A binder at this site has to cover a hydrophobic patch of strand residues while satisfying the acidic loops and charged helix side chains around it. The target is the putative bacterial regulatory protein J6B35_06310, and the binder is a nanobody. All structures and outcomes here are computed predictions, with no experiment behind them.

Target sequence: MKLVNIGFGNLINADRVVAVISPESAPAKRMIQECKERAQLIDATHGRKTKGVIITDSDNVVLSFLTAEQLLARFNDQKGGQGFGFEE

Starting nanobody: EVQLQASGGGFVQPGGSLRLSCAASGYTSSSYIMGWFRQAPGKEREFVSAIISIGGAYTYYADSVKGRFTISRDNSKNTVYLQMNSLRAEDTATYYCAPVLFLSDSGSGGGVLYWGQGTQVTVSS

Numbering is sequential along each chain, not by an antibody scheme. Mutations are always in the binder, and the starting nanobody is the first lead.

## Candidate 1: Y32H/I52V/Y58I/L103F

Y32H/I52V/Y58I/L103F seems to diminish predicted affinity sharply. In the lead, binder Tyr32 hydrogen-bonds to target Asp57 and Asp59, and binder Tyr58 to target Glu34 and Arg38. The binder's Ile52 and Leu103 supply hydrophobic contacts. The variant cannot be placed reliably, and no single mutation can be blamed.

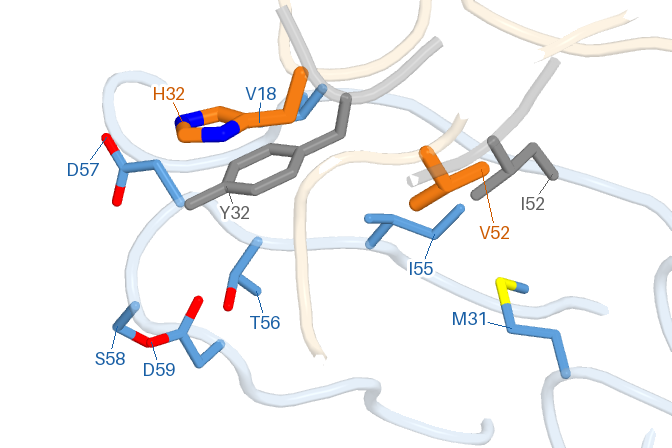
Y32H and I52V near target Met31, Ile55 and Asp59, with old side chains gray, new ones orange and target residues blue. These views use one predicted model apiece and draw its polar contacts as dashes; the discussion ignores those that don't recur across predictions.

## Candidate 2: Y32R/I54F/D105E/S108M

Applied to the current lead, Y32R/I54F/D105E/S108M strongly disfavors modelled binding. Besides Tyr32, it replaces binder Ile54, which rests against target Asp59, and binder Asp105, which hydrogen-bonds to target Ser22. Binder Ser108 has no lasting partner. Without a trustworthy model of the new complex, the cause stays open.

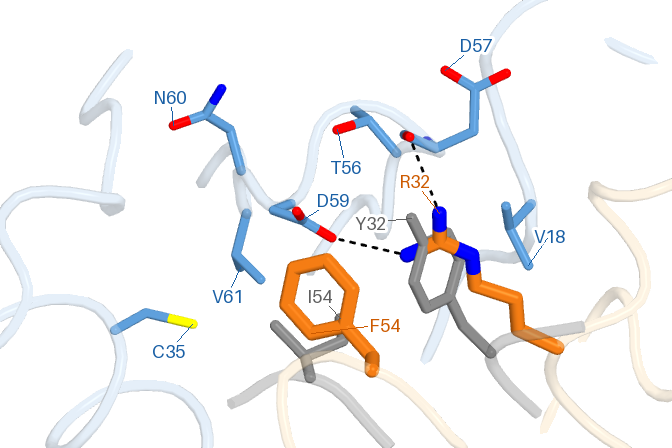
I54F and Y32R beside target Val18, Asp57, Asp59 and Val61.

## Candidate 3: I54P/V100G/L103F/G107L

Once I54P/V100G/L103F/G107L is made, the predicted interaction is severely undermined. The backbone of binder Ile54 originally bonds to target Arg38, and that of binder Leu103 to target Val20 and Ser22, while the other positions contribute little contact. Proline and glycine substitutions may distort these loops, but the variant's placement is too uncertain to tell.

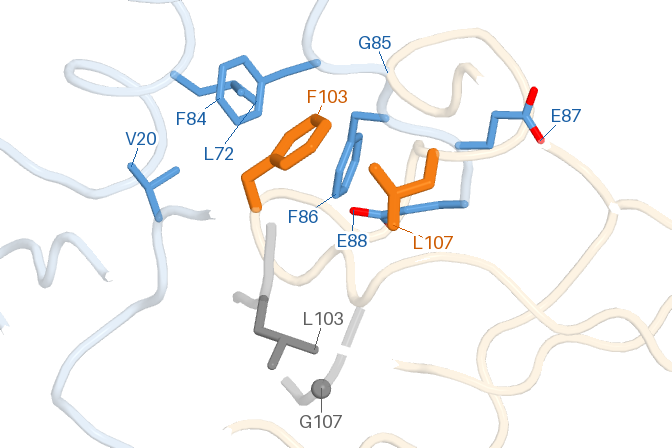
L103F and G107L, overlaid on the lead's pose, with target Val20, Leu72 and Phe86.

## Candidate 4: Y32M/I52P/F102L/L103E

For Y32M/I52P/F102L/L103E, computed binding is far lower. Each replaced residue touches the target, and no dependable binding mode emerges. A proline in CDR2 or a charge where binder Leu103 meets target Ile21 could be costly, though neither is tested alone.

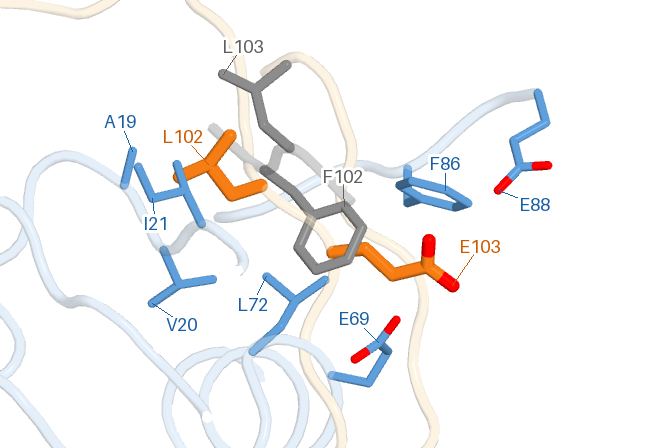
F102L and L103E, overlaid on the lead's pose, with target Val20, Ile21 and Leu72.

## Candidate 5: Y58F

Y58F seems to reduce predicted affinity greatly. The CDR2 ring still lies against target Arg30, Met31 and Glu34, but without the hydroxyl it no longer hydrogen-bonds to target Glu34 and Arg38. Binder Asp105 also loses its bond to target Ser22. The likeliest reading is that this charged helix face needs a polar tip on the ring.

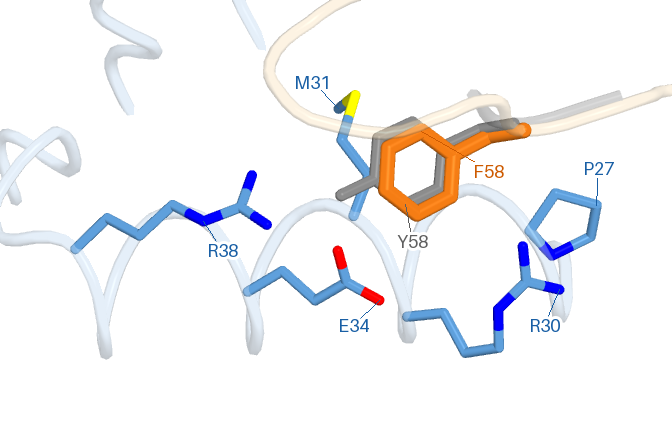
Y58F beside target Arg30, Met31, Glu34 and Arg38.

## Candidate 6: Y58S

In the current lead, Y58S heavily disfavors predicted binding, and the nanobody finds no convincing position on the target. Serine keeps a hydroxyl, but it is probably too short to reach target Glu34 and Arg38 or to cover target Met31 as tyrosine does.

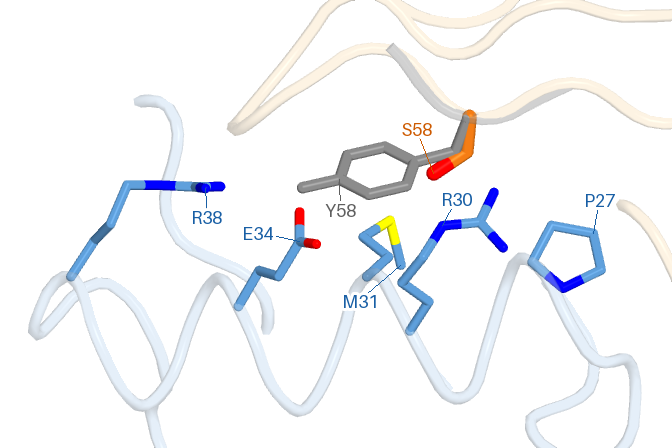
Y58S, overlaid on the lead's pose, with target Met31, Glu34 and Arg38.

## Candidate 7: I33V

Once I33V is made, the modelled interaction is strengthened, and this becomes the current lead. The smaller CDR1 residue keeps isoleucine's contacts with target Ala19 and Ile55 and adds target Val18, suggesting a closer fit against the strands. The gain comes although binder Leu101 leaves target Phe84 and binder Asp105 loses its bond to target Ser22. That bond is therefore unlikely to explain the Y58F result.

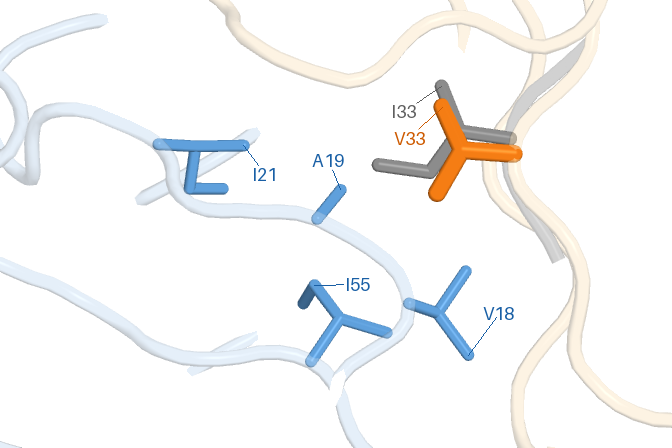
I33V among target Val18, Ala19, Ile21 and Ile55.

## Candidate 8: Y32R

For Y32R, predicted binding is higher, and the mutation is carried forward. In the I33V lead, binder Tyr32 contacts only target Val18. Arginine hydrogen-bonds to the backbone of target Asp57 and Ser58 and forms a salt bridge with target Asp59. A long, positive hydrogen-bond donor appears to suit this acidic loop, which candidate 2 could not reveal with its other mutations and different background.

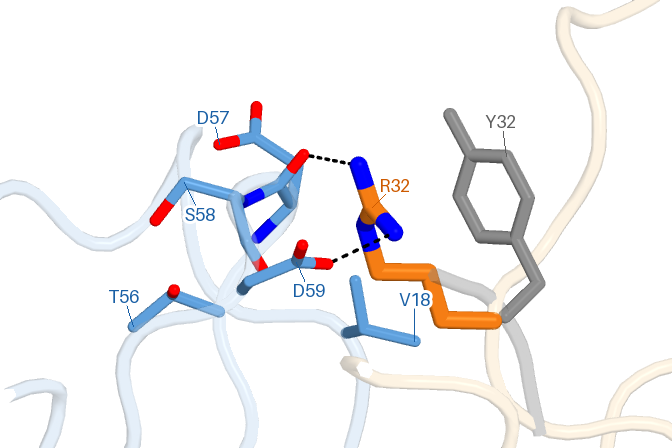
Y32R beside target Asp57, Ser58 and Asp59.

## Candidate 9: V100I

V100I seems to leave predicted affinity intact, and the lead is unchanged. Either side chain at this CDR3 position only grazes target Val18 and Ala19, so the extra carbon probably has little to engage.

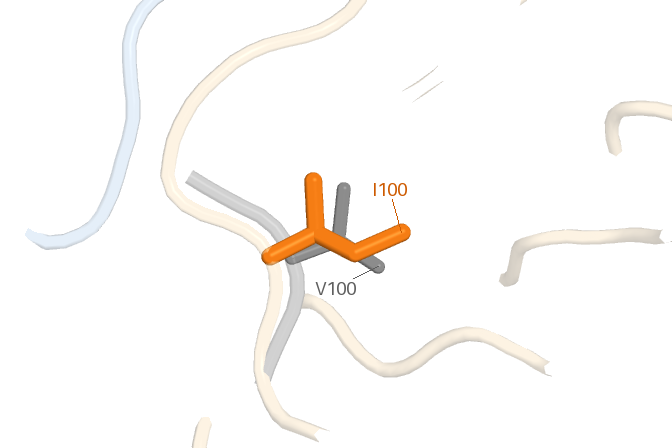
V100I, with no target residue near enough to be drawn.

## Candidate 10: D105I

Applied to the current lead, D105I strongly disfavors computed binding. Isoleucine keeps the CDR3 contact with target Ser22 and Glu24 but cannot make aspartate's hydrogen bond to the Glu24 backbone. This likely leaves a polar group on the target loop without a partner.

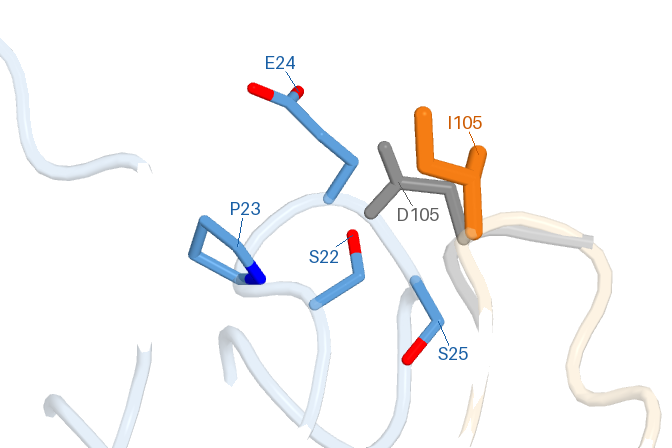
D105I beside target Ser22, Pro23, Glu24 and Ser25.

## Candidate 11: G56R/F102M/G110E/G111P

With G56R/F102M/G110E/G111P in place, the predicted interaction is preserved, and the lead stays. Binder Arg56 gains a salt bridge to target Glu34 but sits near the like charge of target Arg30. Binder Met102 adds target Val20 to its contacts, while binder Ile54 loses target Met31. Binder positions 110 and 111 remain unengaged. Gains and costs may cancel.

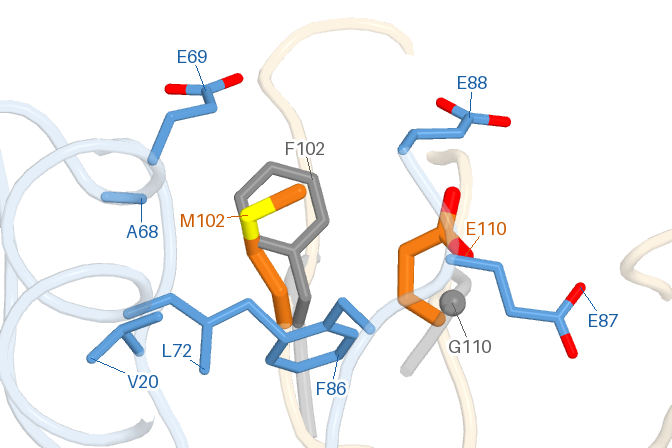
F102M and G110E with target Val20, Ala68, Glu69 and Leu72.

## Candidate 12: R32Y/V33I/L101A/G107F

For R32Y/V33I/L101A/G107F, modelled binding is much lower. Binder Tyr32 gives up the acidic loop, binder Ile33 loses target Val18, and binder Asp105 no longer bonds to target Glu24. Binder Ala101 keeps its backbone pairing with target Val20, and binder Phe107 finds no stable contact. Reversing the earlier gains plausibly accounts for much of the drop, though the effects are not separated.

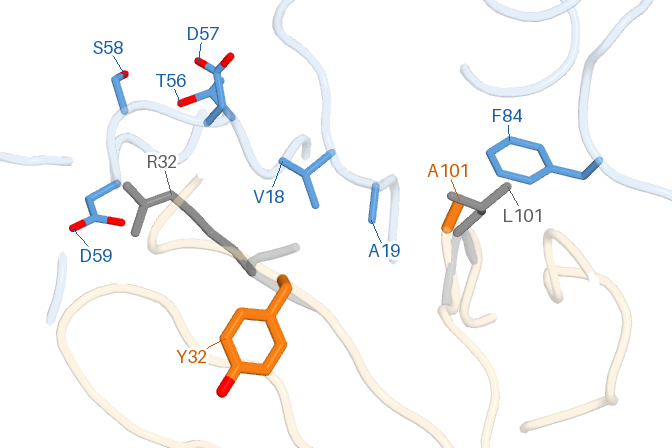
R32Y and L101A with target Val18, Asp57, Asp59 and Phe84.

## Candidate 13: A57S

A57S appears to leave computed affinity where it is and is not adopted. A glancing contact with target Arg30 becomes a hydrogen bond from the CDR2 backbone. It brings no evident benefit, perhaps because water competes for the same groups.

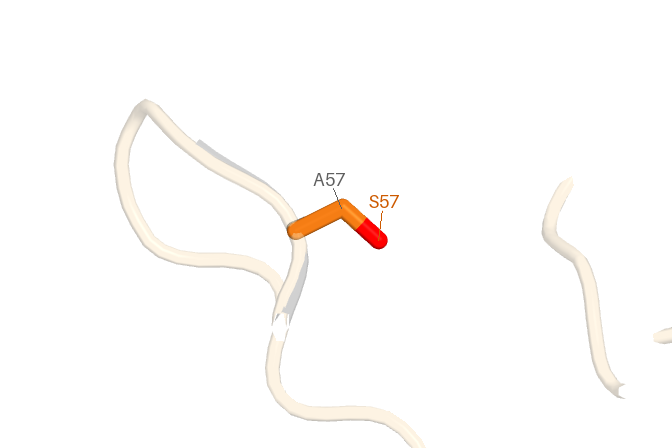
A57S, shown without target residues because none lies close enough.

## Candidate 14: V100I/F102L/G110S/G111K

Applied to the current lead, V100I/F102L/G110S/G111K favors predicted binding, and the whole set is carried forward. Binder Leu102 keeps phenylalanine's contacts with target Ala68, Glu69 and Leu72 and adds target Val20, while binder Lys111 newly reaches target Leu72. The binder's Tyr60 and Asp105 gain contact with target Ser25, although binder Val33 loses target Val18.

CDR3 may seat better as a whole. The binder's Ile100 and Ser110 make little or no contact, and V100I alone is neutral, but no single mutation can take the credit.

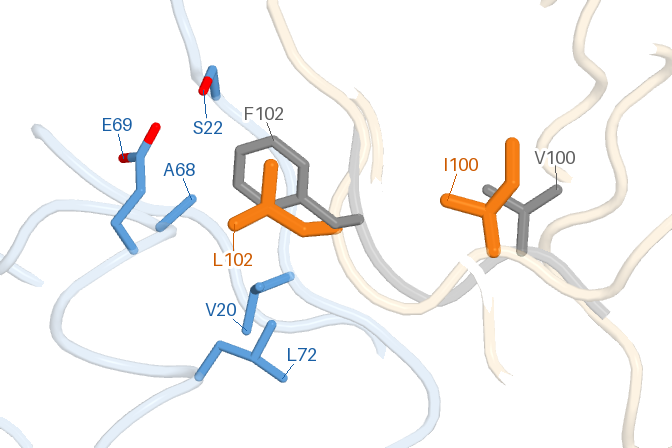
F102L and V100I with target Val20, Ala68, Glu69 and Leu72.

## Candidate 15: Y58N

Once Y58N is made, the predicted interaction is weakened. Asparagine touches target Pro27 and Met31 and still hydrogen-bonds to target Glu34, but it loses target Arg30 and Arg38. Binder Ile54 also lets go of target Met31 and Arg38 while gaining target Ile55. A short polar residue apparently does only part of tyrosine's job.

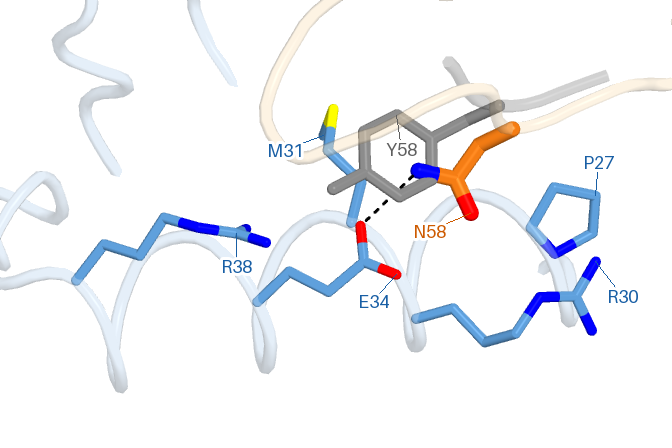
Y58N beside target Pro27, Met31, Glu34 and Arg38.

## Candidate 16: R32K

For R32K, expected binding is steady, and arginine stays in the lead. Lysine keeps the salt bridge with target Asp59 and touches target Val18 and Asp57, but lacks arginine's hydrogen bonds to the loop backbone. Positive charge may thus matter more than those bonds.

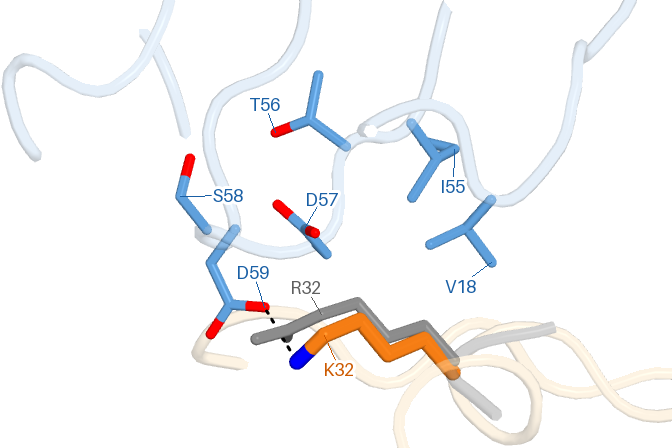
R32K beside target Val18, Asp57 and Asp59.

## Candidate 17: I54K/L102F/D105R/G109R

I54K/L102F/D105R/G109R seems to cut predicted affinity steeply. Binder Lys54 gains bonds to the backbone of target Thr56, Ser58 and Asn60 but leaves target Met31. Binder Arg32 loses its salt bridge to target Asp59, possibly through crowding of positive charges. Binder Arg105 lacks aspartate's bonds to the backbone of target Glu24 and Ser25. Binder Phe102 keeps the same partners, and binder Arg109 has none. The individual costs are unresolved.

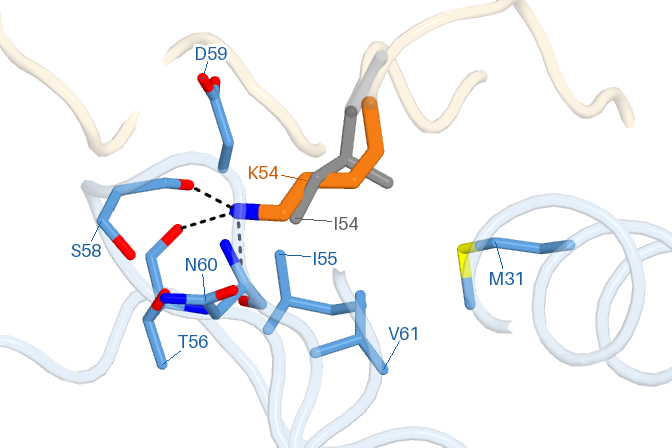
I54K among target Met31, Thr56, Ser58, Asp59 and Asn60.

## The resulting design

The best design overall is candidate 14, carrying Y32R/I33V/V100I/F102L/G110S/G111K. It is predicted to bind far better than the starting nanobody, with a confidently modelled interface.

Final sequence: EVQLQASGGGFVQPGGSLRLSCAASGYTSSSRVMGWFRQAPGKEREFVSAIISIGGAYTYYADSVKGRFTISRDNSKNTVYLQMNSLRAEDTATYYCAPILLLSDSGSGSKVLYWGQGTQVTVSS

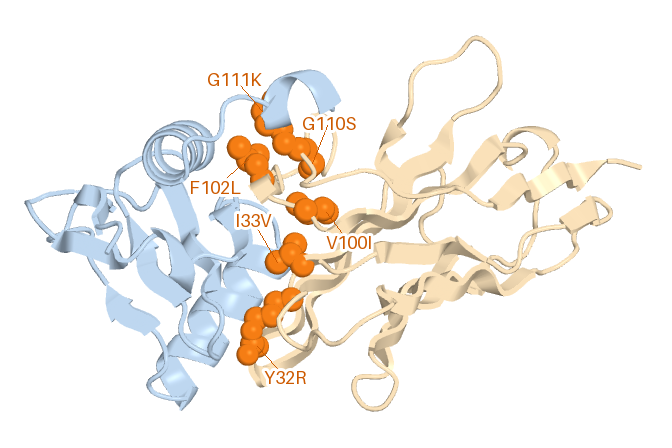
The final complex, with the target pale blue, the binder pale orange and side chains that differ from the start as orange spheres.

The predictions favor a positive side chain, arginine or lysine, at binder position 32 facing target Asp59, and valine over isoleucine at 33 against the hydrophobic strands. They favor tyrosine at binder position 58, where ring and hydroxyl together engage the target helix, and aspartate at 105 to bond with the target backbone around Glu24.

In the best model, the binder's Ile52 and Ile54 cover target Met31, and binder Tyr60 bonds to target Ser25. The backbones of binder Leu101 and Leu103 pair with the target around Val20. Binder position 102 holds a hydrophobic residue against target Leu72, with leucine supported only as part of a set.

Conservative changes at binder positions 57 and 100 look neutral. The predictions argue against shortening binder Tyr58 or removing its hydroxyl, against a hydrophobic replacement for binder Asp105, and against changing several of the main contact residues at once.